A histidine on a surface loop is the landmark of this site, which belongs to a HIT (histidine triad) family protein from the Terrabacteria group. The binder is a helical miniprotein of 73 residues.

Target sequence: MARMARMSPDNPYLVAELETGYAVLGDNQHIPGYTIFLSKTCAPELHELPPAVRSRFLEEMALVAEATFRACAPRKLNYELLGNSVSHLHWHLFPRYADDPNPTWPVWNNEAWMNAPKLTAIDPGELAAMRDRIRAALEALRQA

Starting binder: SEEEEEEEEFVEEMREKGEELFEKIKNSDNPSKEYDEAFQEGHREMEEYIEEHGESKPVLNAFLNVFLRLIPL

Modelled complex:
Amino acid sequence: MARMARMSPDNPYLVAELETGYAVLGDNQHIPGYTIFLSKTCAPELHELPPAVRSRFLEEMALVAEATFRACAPRKLNYELLGNSVSHLHWHLFPRYADDPNPTWPVWNNEAWMNAPKLTAIDPGELAAMRDRIRAALEALRQA
Amino acid sequence: SEEEEEEEEFVEEMREKGEELFEKIKNSDNPSKEYDEAFQEGHREMEEYIEEHGESKPVLNAFLNVFLRLIPL
């Protein structure tokens, strides 16, 4: 008898809170496992972070990226720090699968992904399962 | 309960701020500034809530739903 409202406290997009950022699933899962590492610090450029924060942010991004790779088993992971629309630091982590129609081009050339409805074309149960797989991989990495 | 009512009020206020932010960004010539100002204020308010009332998944979720919805390129 679980209701969607009662399941809202466990955000299906939130993979984990880290020291310097939030690891979250992107709101467009036409590419399964698309993950964002959203900085807690407002800065428009990586080099504007205080050095200790920047070092930790990069380390944590790499951990999130490795967790995403393990959970998704893609052919390749793309790491993108762009910020052209809103400059608040956030990493895009795109799993690139074997069936990718444009495998040598950025995701932004993929019409199906670009035109997919935001907030998901994926079943809520599948979304939570993807989050949980990445979360479990991240926890394993943090304990090593 | 009274604690649940305070939590729900924070969540609703954050949601309302998120709708205002969404509209501001759509019409802004500086969406980065609007995003960052809202992020700093919202994050500070959430941290103050947590310091006073303890951890709250609904509060964290409300904050993140605002900024996830606006996924910057």
């Amino acid at each position: 008898m679980a209701r969607m409202a009662r399941m809202s406290p466990d955000n299906p997009y939130l993979v984990a809170e880290l020291e310097t950022g939030y690891a979250v699933l992107g709101d467009n899962q036409h590419i399964p496992g698309y993950t964002i590492f959203l900085s807690k610090t407002c800065a428009p450029e990586l080099h504007e972070l205080p050095p200790a924060v920047r070092s930790r942010f990069l380390e944590e991004m790499a951990l999130v990226a490795e967790a995403t790779f393990r959970a998704c088993a893609p052919r390749k992971l793309n790491y993108e720090l762009l910020g052209n629309s809103v400059s608040h630091l956030h990493w895009h982590l795109f799993p690139r699968y074997a069936d990718d129609p444009n495998p040598t081009w950025p995701v932004w050339n993929n019409e199906a992904w670009m035109n997919a409805p935001k907030l998901t074309a994926i079943d809520p149960g599948e979304l939570a399962a993807m989050r949980d797989r990445i979360r479990a991989a991240l926890e394993a990495l943090r304990q090593a | 309960s009274e604690e649940e009512e305070e939590e729900e009020e924070f969540v609703e206020e954050m949601r309302e701020k998120g709708e205002e932010l969404f509209e501001k960004i759509k019409n802004s010539d500086n969406p980065s500034k609007e995003y960052d100002e809202a992020f700093q204020e919202g994050h500070r308010e959430m941290e103050e809530y947590i310091e006073e009332h303890g951890e709250s998944k609904p509060v964290l979720n409300a904050f993140l739903n605002v900024f996830l919805r606006l996924i910057p390129l």

Every structure and outcome here comes from computation, and none from measurement.

That histidine is the target's H88. The binder's helix 2 lies against it and the nearby V86, S87, K40 and C42, while helix 3 crosses the target's L14, Y22 and V24. Each design mutates the best binder so far, called the parent, and is compared with it. At first the parent is the starting binder.

## Design 1: S32Y/F39V

On helix 2, the binder's S32 hydrogen-bonds to the side chain and backbone of target S87, and its F39 rests against target L38, K40, C42 and H88. Does S32Y/F39V bring about stronger predicted binding than the parent's?

No, predicted binding weakens, and the binder has no reliable placement. A small polar residue grows while a broad ring shrinks, and either change could be responsible.

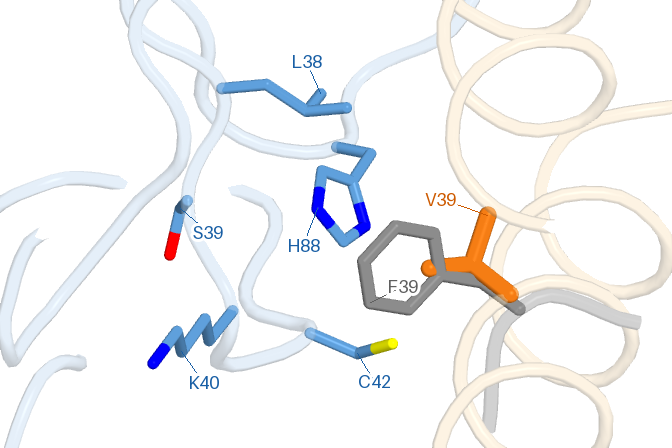
F39V laid onto the parent's pose near target L38, K40, C42 and H88, with the old side chain gray, the new one orange and target residues blue. The close-ups each come from a single predicted structure, whose polar contacts are dashed; only those that persist from model to model count as bonds in the text.

## Design 2: F39Y/F63V

Here the binder's F39, beside target H88, gains a hydroxyl, and its F63 on helix 3, which only grazes target Y22, becomes smaller. Before F39Y/F63V goes on an order sheet, should we expect it to hurt binding?

Yes, predicted binding suffers badly, and the model cannot settle on a complex. The hydroxyl may lack room, or valine may support helix 3 poorly. The pair leaves this open.

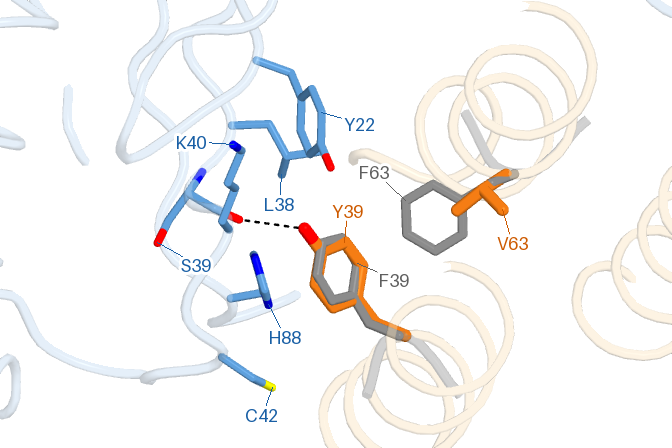
F39Y/F63V with target Y22, L38, K40, C42 and H88.

## Design 3: S32I

Isoleucine replaces the binder serine that hydrogen-bonds to target S87. If S32I were made, would predicted binding suffer?

Yes, severely, and no dependable pose emerges. Isoleucine's side chain cannot hydrogen-bond, and its branched bulk probably fits poorly so close to the target's loop.

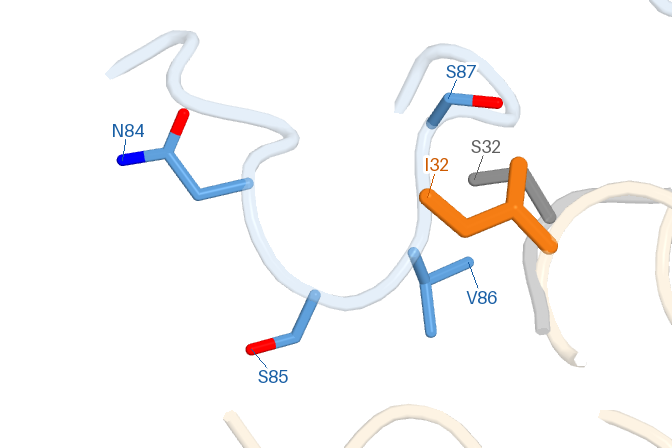
S32I beside target N84, S85, V86 and S87.

## Design 4: S32G

Glycine removes that same side chain, the partner of target S87, altogether. Does S32G strengthen predicted binding?

No, it weakens it. G32 only brushes target S85 and V86. The binder's D36 takes up hydrogen bonds to target S87 and the H88 backbone, but loses its original bond to H88 and its packing on C42. Binder H43 gains contact with target K40. Since glycine adds no bulk, serine's hydroxyl seems valuable in itself, though glycine may also loosen the helix.

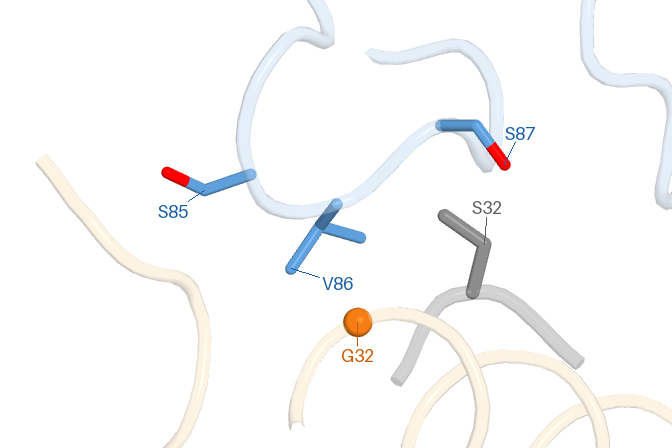
S32G beside target S85, V86 and S87.

## Design 5: F63W

The binder's F63 makes only glancing contact with target Y22, and tryptophan offers a larger ring. Is F63W expected to hurt binding?

Yes, predicted binding falls, and the docking becomes uncertain. So faint a contact does not explain the loss. The larger ring may disturb how the binder's own helices fit together.

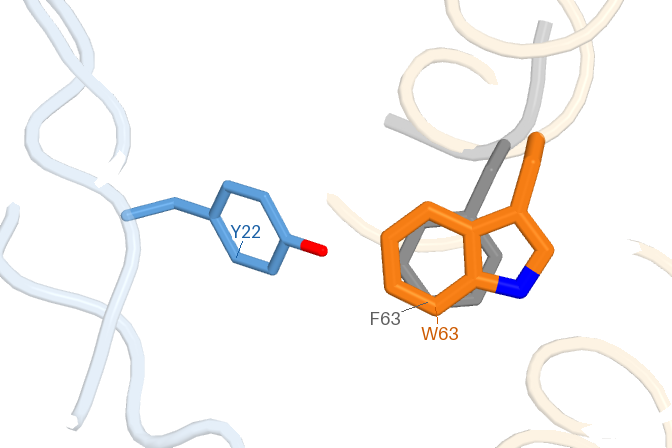
F63W beside target Y22.

## Design 6: F39I

Isoleucine keeps position 39 hydrophobic where the binder's phenylalanine meets target L38, K40, C42 and H88. Would predicted binding suffer with F39I?

Yes, heavily, with no trustworthy pose left. This time the mutation stands alone, so hydrophobicity is evidently not enough. A flat ring probably covers this patch in a way that a shorter, branched side chain cannot.

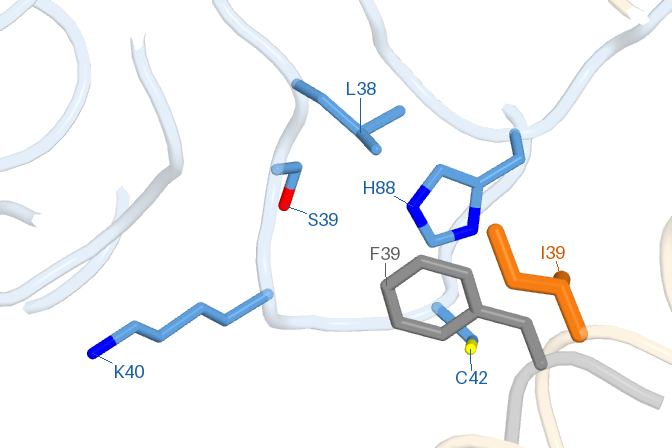
F39I among target L38, S39, K40, C42 and H88.

## Design 7: F39I/L73F

The same replacement of the ring near target H88 now comes with a change at the binder's last residue. L73 leans on target W108 and makes a backbone-to-backbone hydrogen bond with target G83. Does F39I/L73F give stronger predicted binding than the parent?

No, it is predicted to be far weaker, and the binder's position is unresolved. F39I alone does comparable damage, so we learn only that L73F does not rescue it.

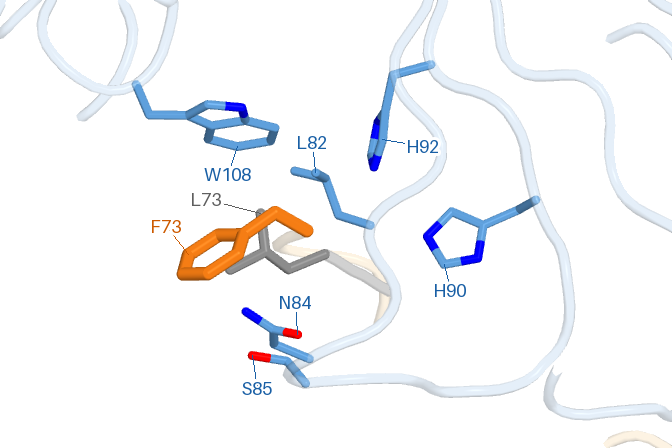
L73F near target L82, H90, H92 and W108.

## Design 8: F39Q/P72H

The binder's F39 covers the target patch around C42 and H88, and its P72, at the end of helix 3, touches target V86. Both become polar. Should we expect F39Q/P72H to hurt binding?

Yes, the predicted loss is large, and no convincing complex forms. Losing the phenylalanine ring could account for this, so histidine at 72 cannot be judged separately.

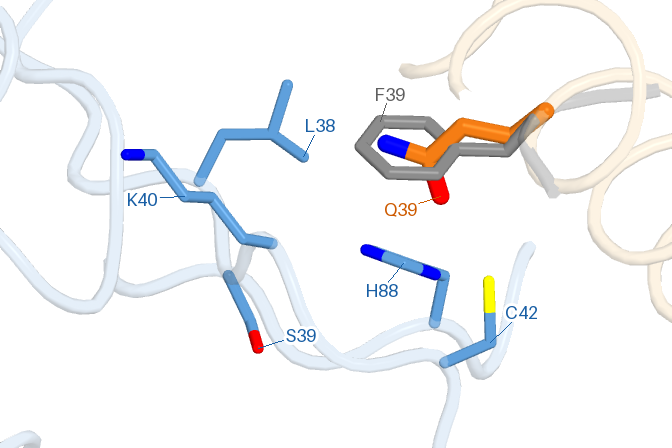
F39Q among target L38, S39, K40, C42 and H88.

## Design 9: K57R/P58A

Early in helix 3, the binder's K57 lies against target P9, while its P58 has no lasting target contact. If K57R/P58A were made, would predicted binding suffer?

No, it would hold about steady, and the parent stays. R57 rests on target D10 in place of P9, and A58 remains out of contact. This edge of the interface appears to accept one light contact for another.

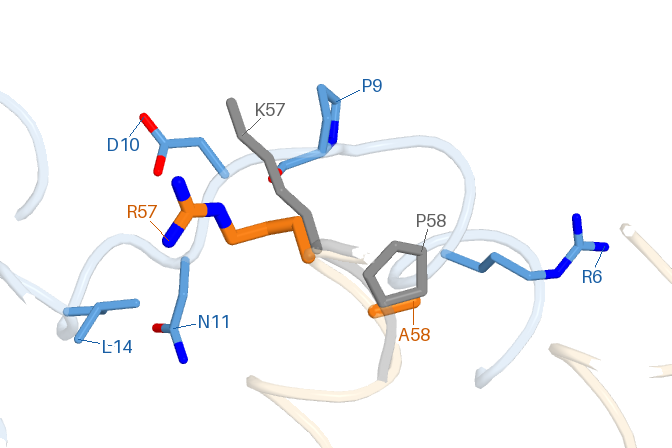
K57R/P58A near target R6, P9, D10 and N11.

## Design 10: S32R/L73Y

The binder's S32 bonds to target S87, and its L73 contacts target G83 and W108. Both get larger side chains with polar tips. Does S32R/L73Y improve predicted binding?

No, it declines, and the model offers no firm pose. That fits the other losses on replacing S32, although tyrosine at 73 may share the responsibility.

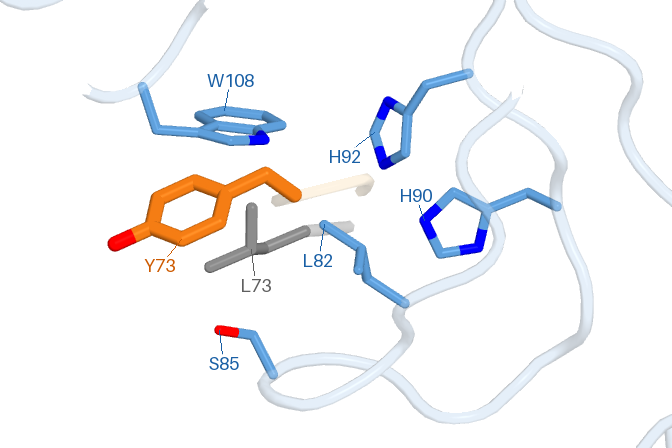
L73Y near target L82, H90, H92 and W108.

## Design 11: P72Q

The binder's P72 touches target V86, and glutamine puts a flexible, polar side chain in its place. Before ordering P72Q, should we expect it to hurt binding?

No, it is predicted to help greatly, and this design becomes the parent. The pose shifts. Q72 packs against target G26, D27 and I36 and hydrogen-bonds to the D27 backbone, while its own backbone bonds to target K118. Binder I71 now meets target V86, though binder F39 loses target L38 and binder L73 leaves target W108.

Glutamine's reach and amide group probably anchor the helix end where proline cannot. Removing proline's ring may also free the backbone to adjust.

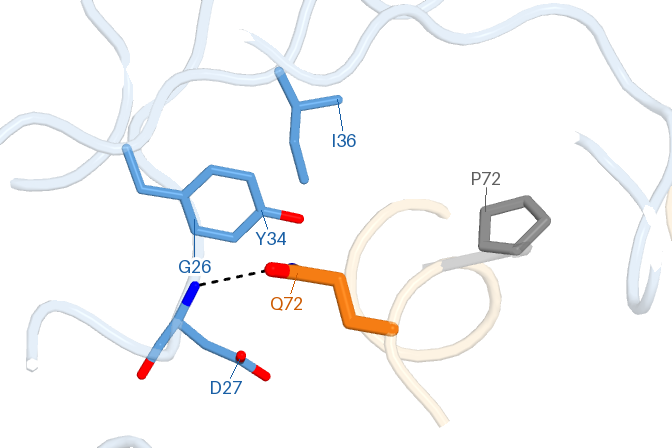
P72Q with target G26, D27, Y34 and I36, the old binder laid onto the new pose.

## Design 12: L64K

In the middle of helix 3, the binder's L64 sits against target L14 and Y22. If L64K were added to the new parent, would predicted binding suffer?

Yes, sharply, and the binder no longer docks reliably. The likely cost is placing a charge against a leucine and an aromatic ring, which offer little to replace the water it sheds.

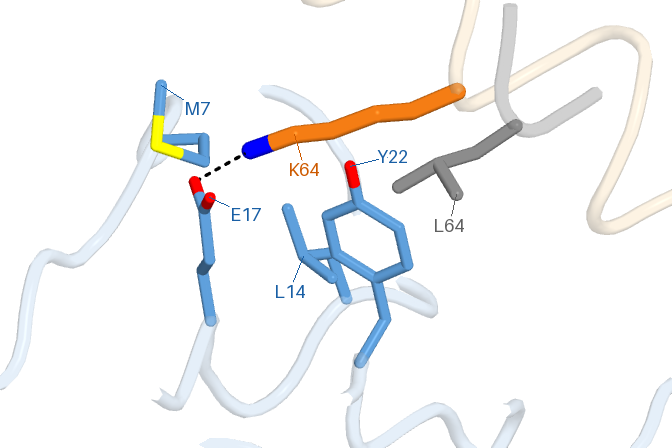
L64K near target M7, L14, E17 and Y22.

## Design 13: I50R/N65R

Neither the binder's I50 on helix 2 nor its N65 on helix 3 keeps a contact with the target. Does I50R/N65R bring about stronger predicted binding than the parent's?

Yes, predicted binding strengthens, and both mutations join P72Q in the parent. R50 forms a salt bridge with target E17, while R65 finds no regular partner. Binder F63 now packs on target Y22, and binder I71 on target I36. Binder E47 also comes close to target E17, a pairing of like charges.

The salt bridge is a plausible source of the gain, but neither arginine is tested alone.

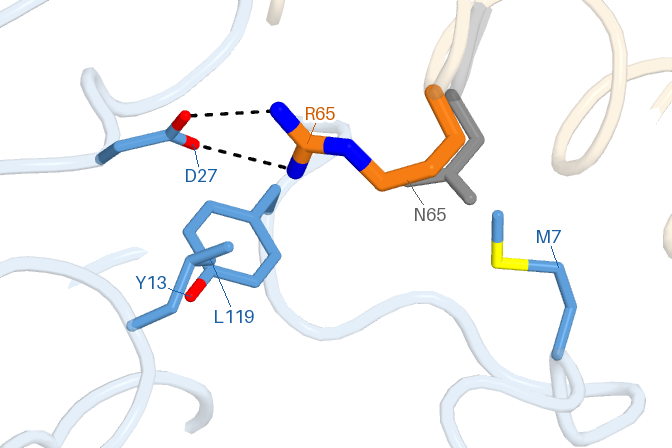
N65R near target M7, Y13, D27 and L119.

## Design 14: Y35W/F63L

On helix 2, the binder's Y35 lies over target V86 and H88, and in this parent its F63 rests on target Y22. Is Y35W/F63L expected to hurt binding?

Yes, predicted binding suffers greatly. W35 keeps the same partners, but L63 loses Y22. Binder S32 gives up its bond to the target S87 side chain and gains one to the S85 backbone. Binder F39 trades target C42 for L38, and binder I71 loses target I36. A larger ring on one helix and a missing ring on the other may together unsettle the fit, and their shares cannot be separated.

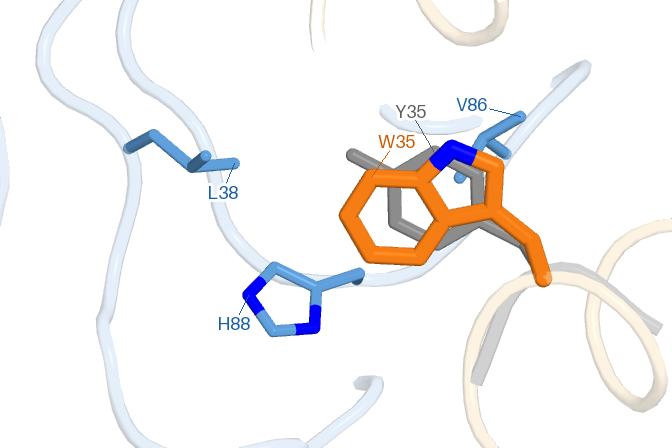
Y35W beside target L38, V86 and H88.

## Design 15: L73N

In the current parent, the binder's terminal L73 has no persistent target contact. Would predicted binding suffer with L73N?

No, it stays about level, and the parent is retained. N73 is just as unengaged, which probably explains why a polar residue can stand in for a hydrophobic one.

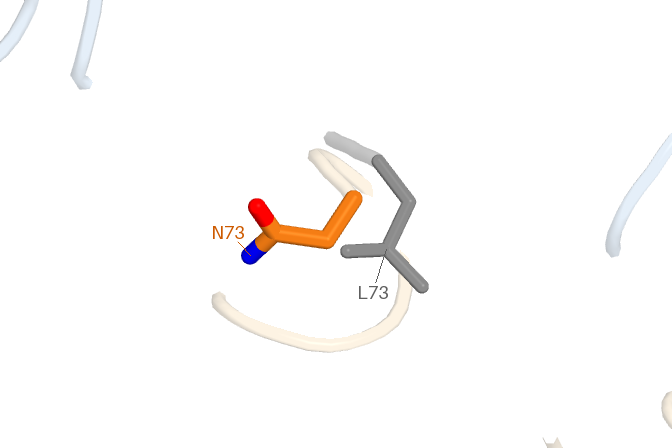
L73N, with no target residue close enough to be drawn.

## Design 16: K57D

Aspartate shortens the binder's K57, which lies against target P9, and reverses its charge. Does K57D strengthen predicted binding?

No, it roughly matches the parent, which stays. D57 only skims P9. Together with the arginine variant, this suggests that neither the charge at 57 nor that contact matters much.

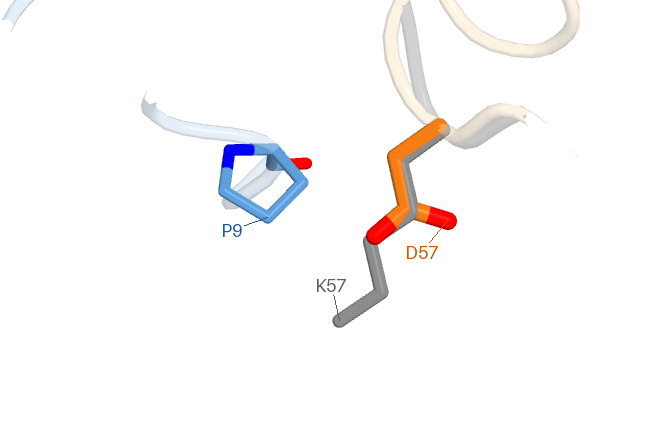
K57D beside target P9.

## Design 17: L70K

Late in helix 3, the binder's L70 makes just a faint contact with target V86. Should we expect L70K to hurt binding?

Yes, predicted binding drops. K70 packs more fully on V86, but the neighboring binder I71 loses target I36. A charge beside the valine may be a poor exchange for that hydrophobic contact, so a closer touch need not be a gain.

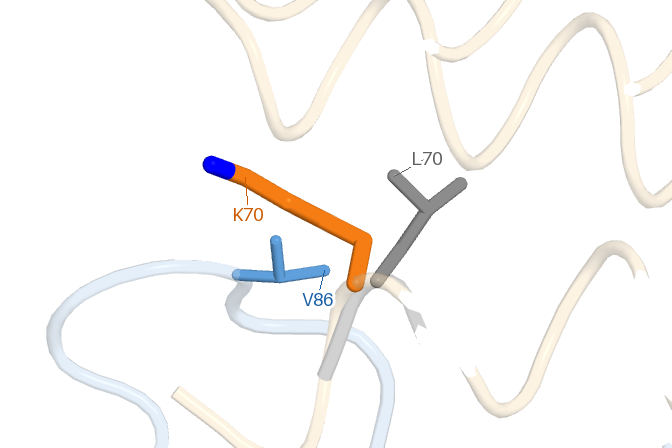
L70K beside target V86.

## Design 18: Y35S/H43Y

The binder's Y35 covers target V86 and H88, and its H43, farther along helix 2, hydrogen-bonds to target Y22. If Y35S/H43Y were made, would predicted binding suffer?

Yes, by a wide margin. The pose shifts, and S35 scarcely reaches target S85 and V86. Y43 packs against target Y22, K40 and H88 and bonds to the K40 backbone. Binder F39 gains target L38 and V86, and binder D36 bonds to target S87 but leaves C42. Binder S32 loses its hold on S87 entirely. The new contacts apparently cannot repay the lost ones, though neither mutation is isolated.

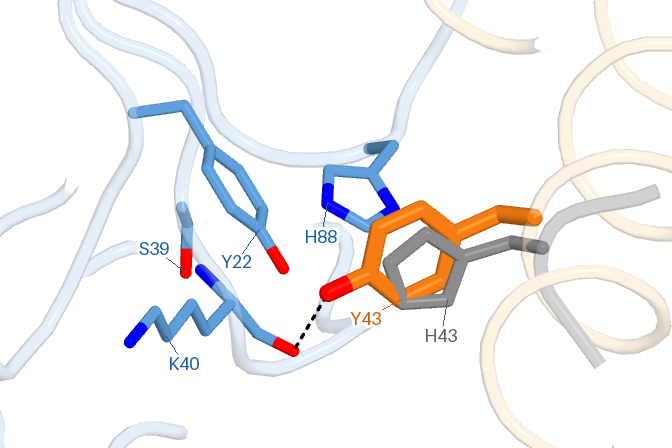
H43Y with target Y22, S39, K40 and H88, the old binder laid onto the new pose.

## What this target wants

The best design overall is design 13, carrying I50R/N65R/P72Q. It is predicted to bind far better than the starting binder, with a confidently modelled interface.

Final binder: SEEEEEEEEFVEEMREKGEELFEKIKNSDNPSKEYDEAFQEGHREMEEYREEHGESKPVLNAFLRVFLRLIQL

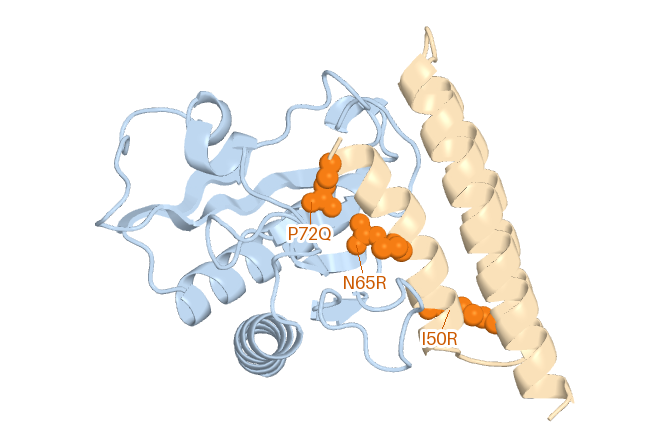
The whole final complex, with the target pale blue, the binder pale orange and the side chains that differ from the start as orange spheres.

On the binder's helix 2, the predictions favor a small hydrogen-bonding serine at 32 for target S87 and a phenylalanine at 39 against target K40, C42 and H88. Every design that replaces either fares worse. Binder Y35 over target V86 and H88, and binder H43 bonded to target Y22, also look worth keeping, though they change only in paired mutations. Arginine at 50 complements target E17, with the caveat that it arrives together with R65.

On helix 3, they favor a hydrophobic face, with binder L64 against target L14 and Y22 and binder F63 beside Y22. Binder L60, L68 and I71 extend that face but are never varied. The clearest gain is glutamine at 72, whose amide reaches target D27.

The changes to avoid, by these predictions, are added bulk or a missing hydroxyl at binder position 32, loss of the ring at 39, tryptophan at 63, and lysine at 64 or 70. Positions 57, 58 and, in the final pose, 73 tolerate the replacements tried, with little predicted gain or loss.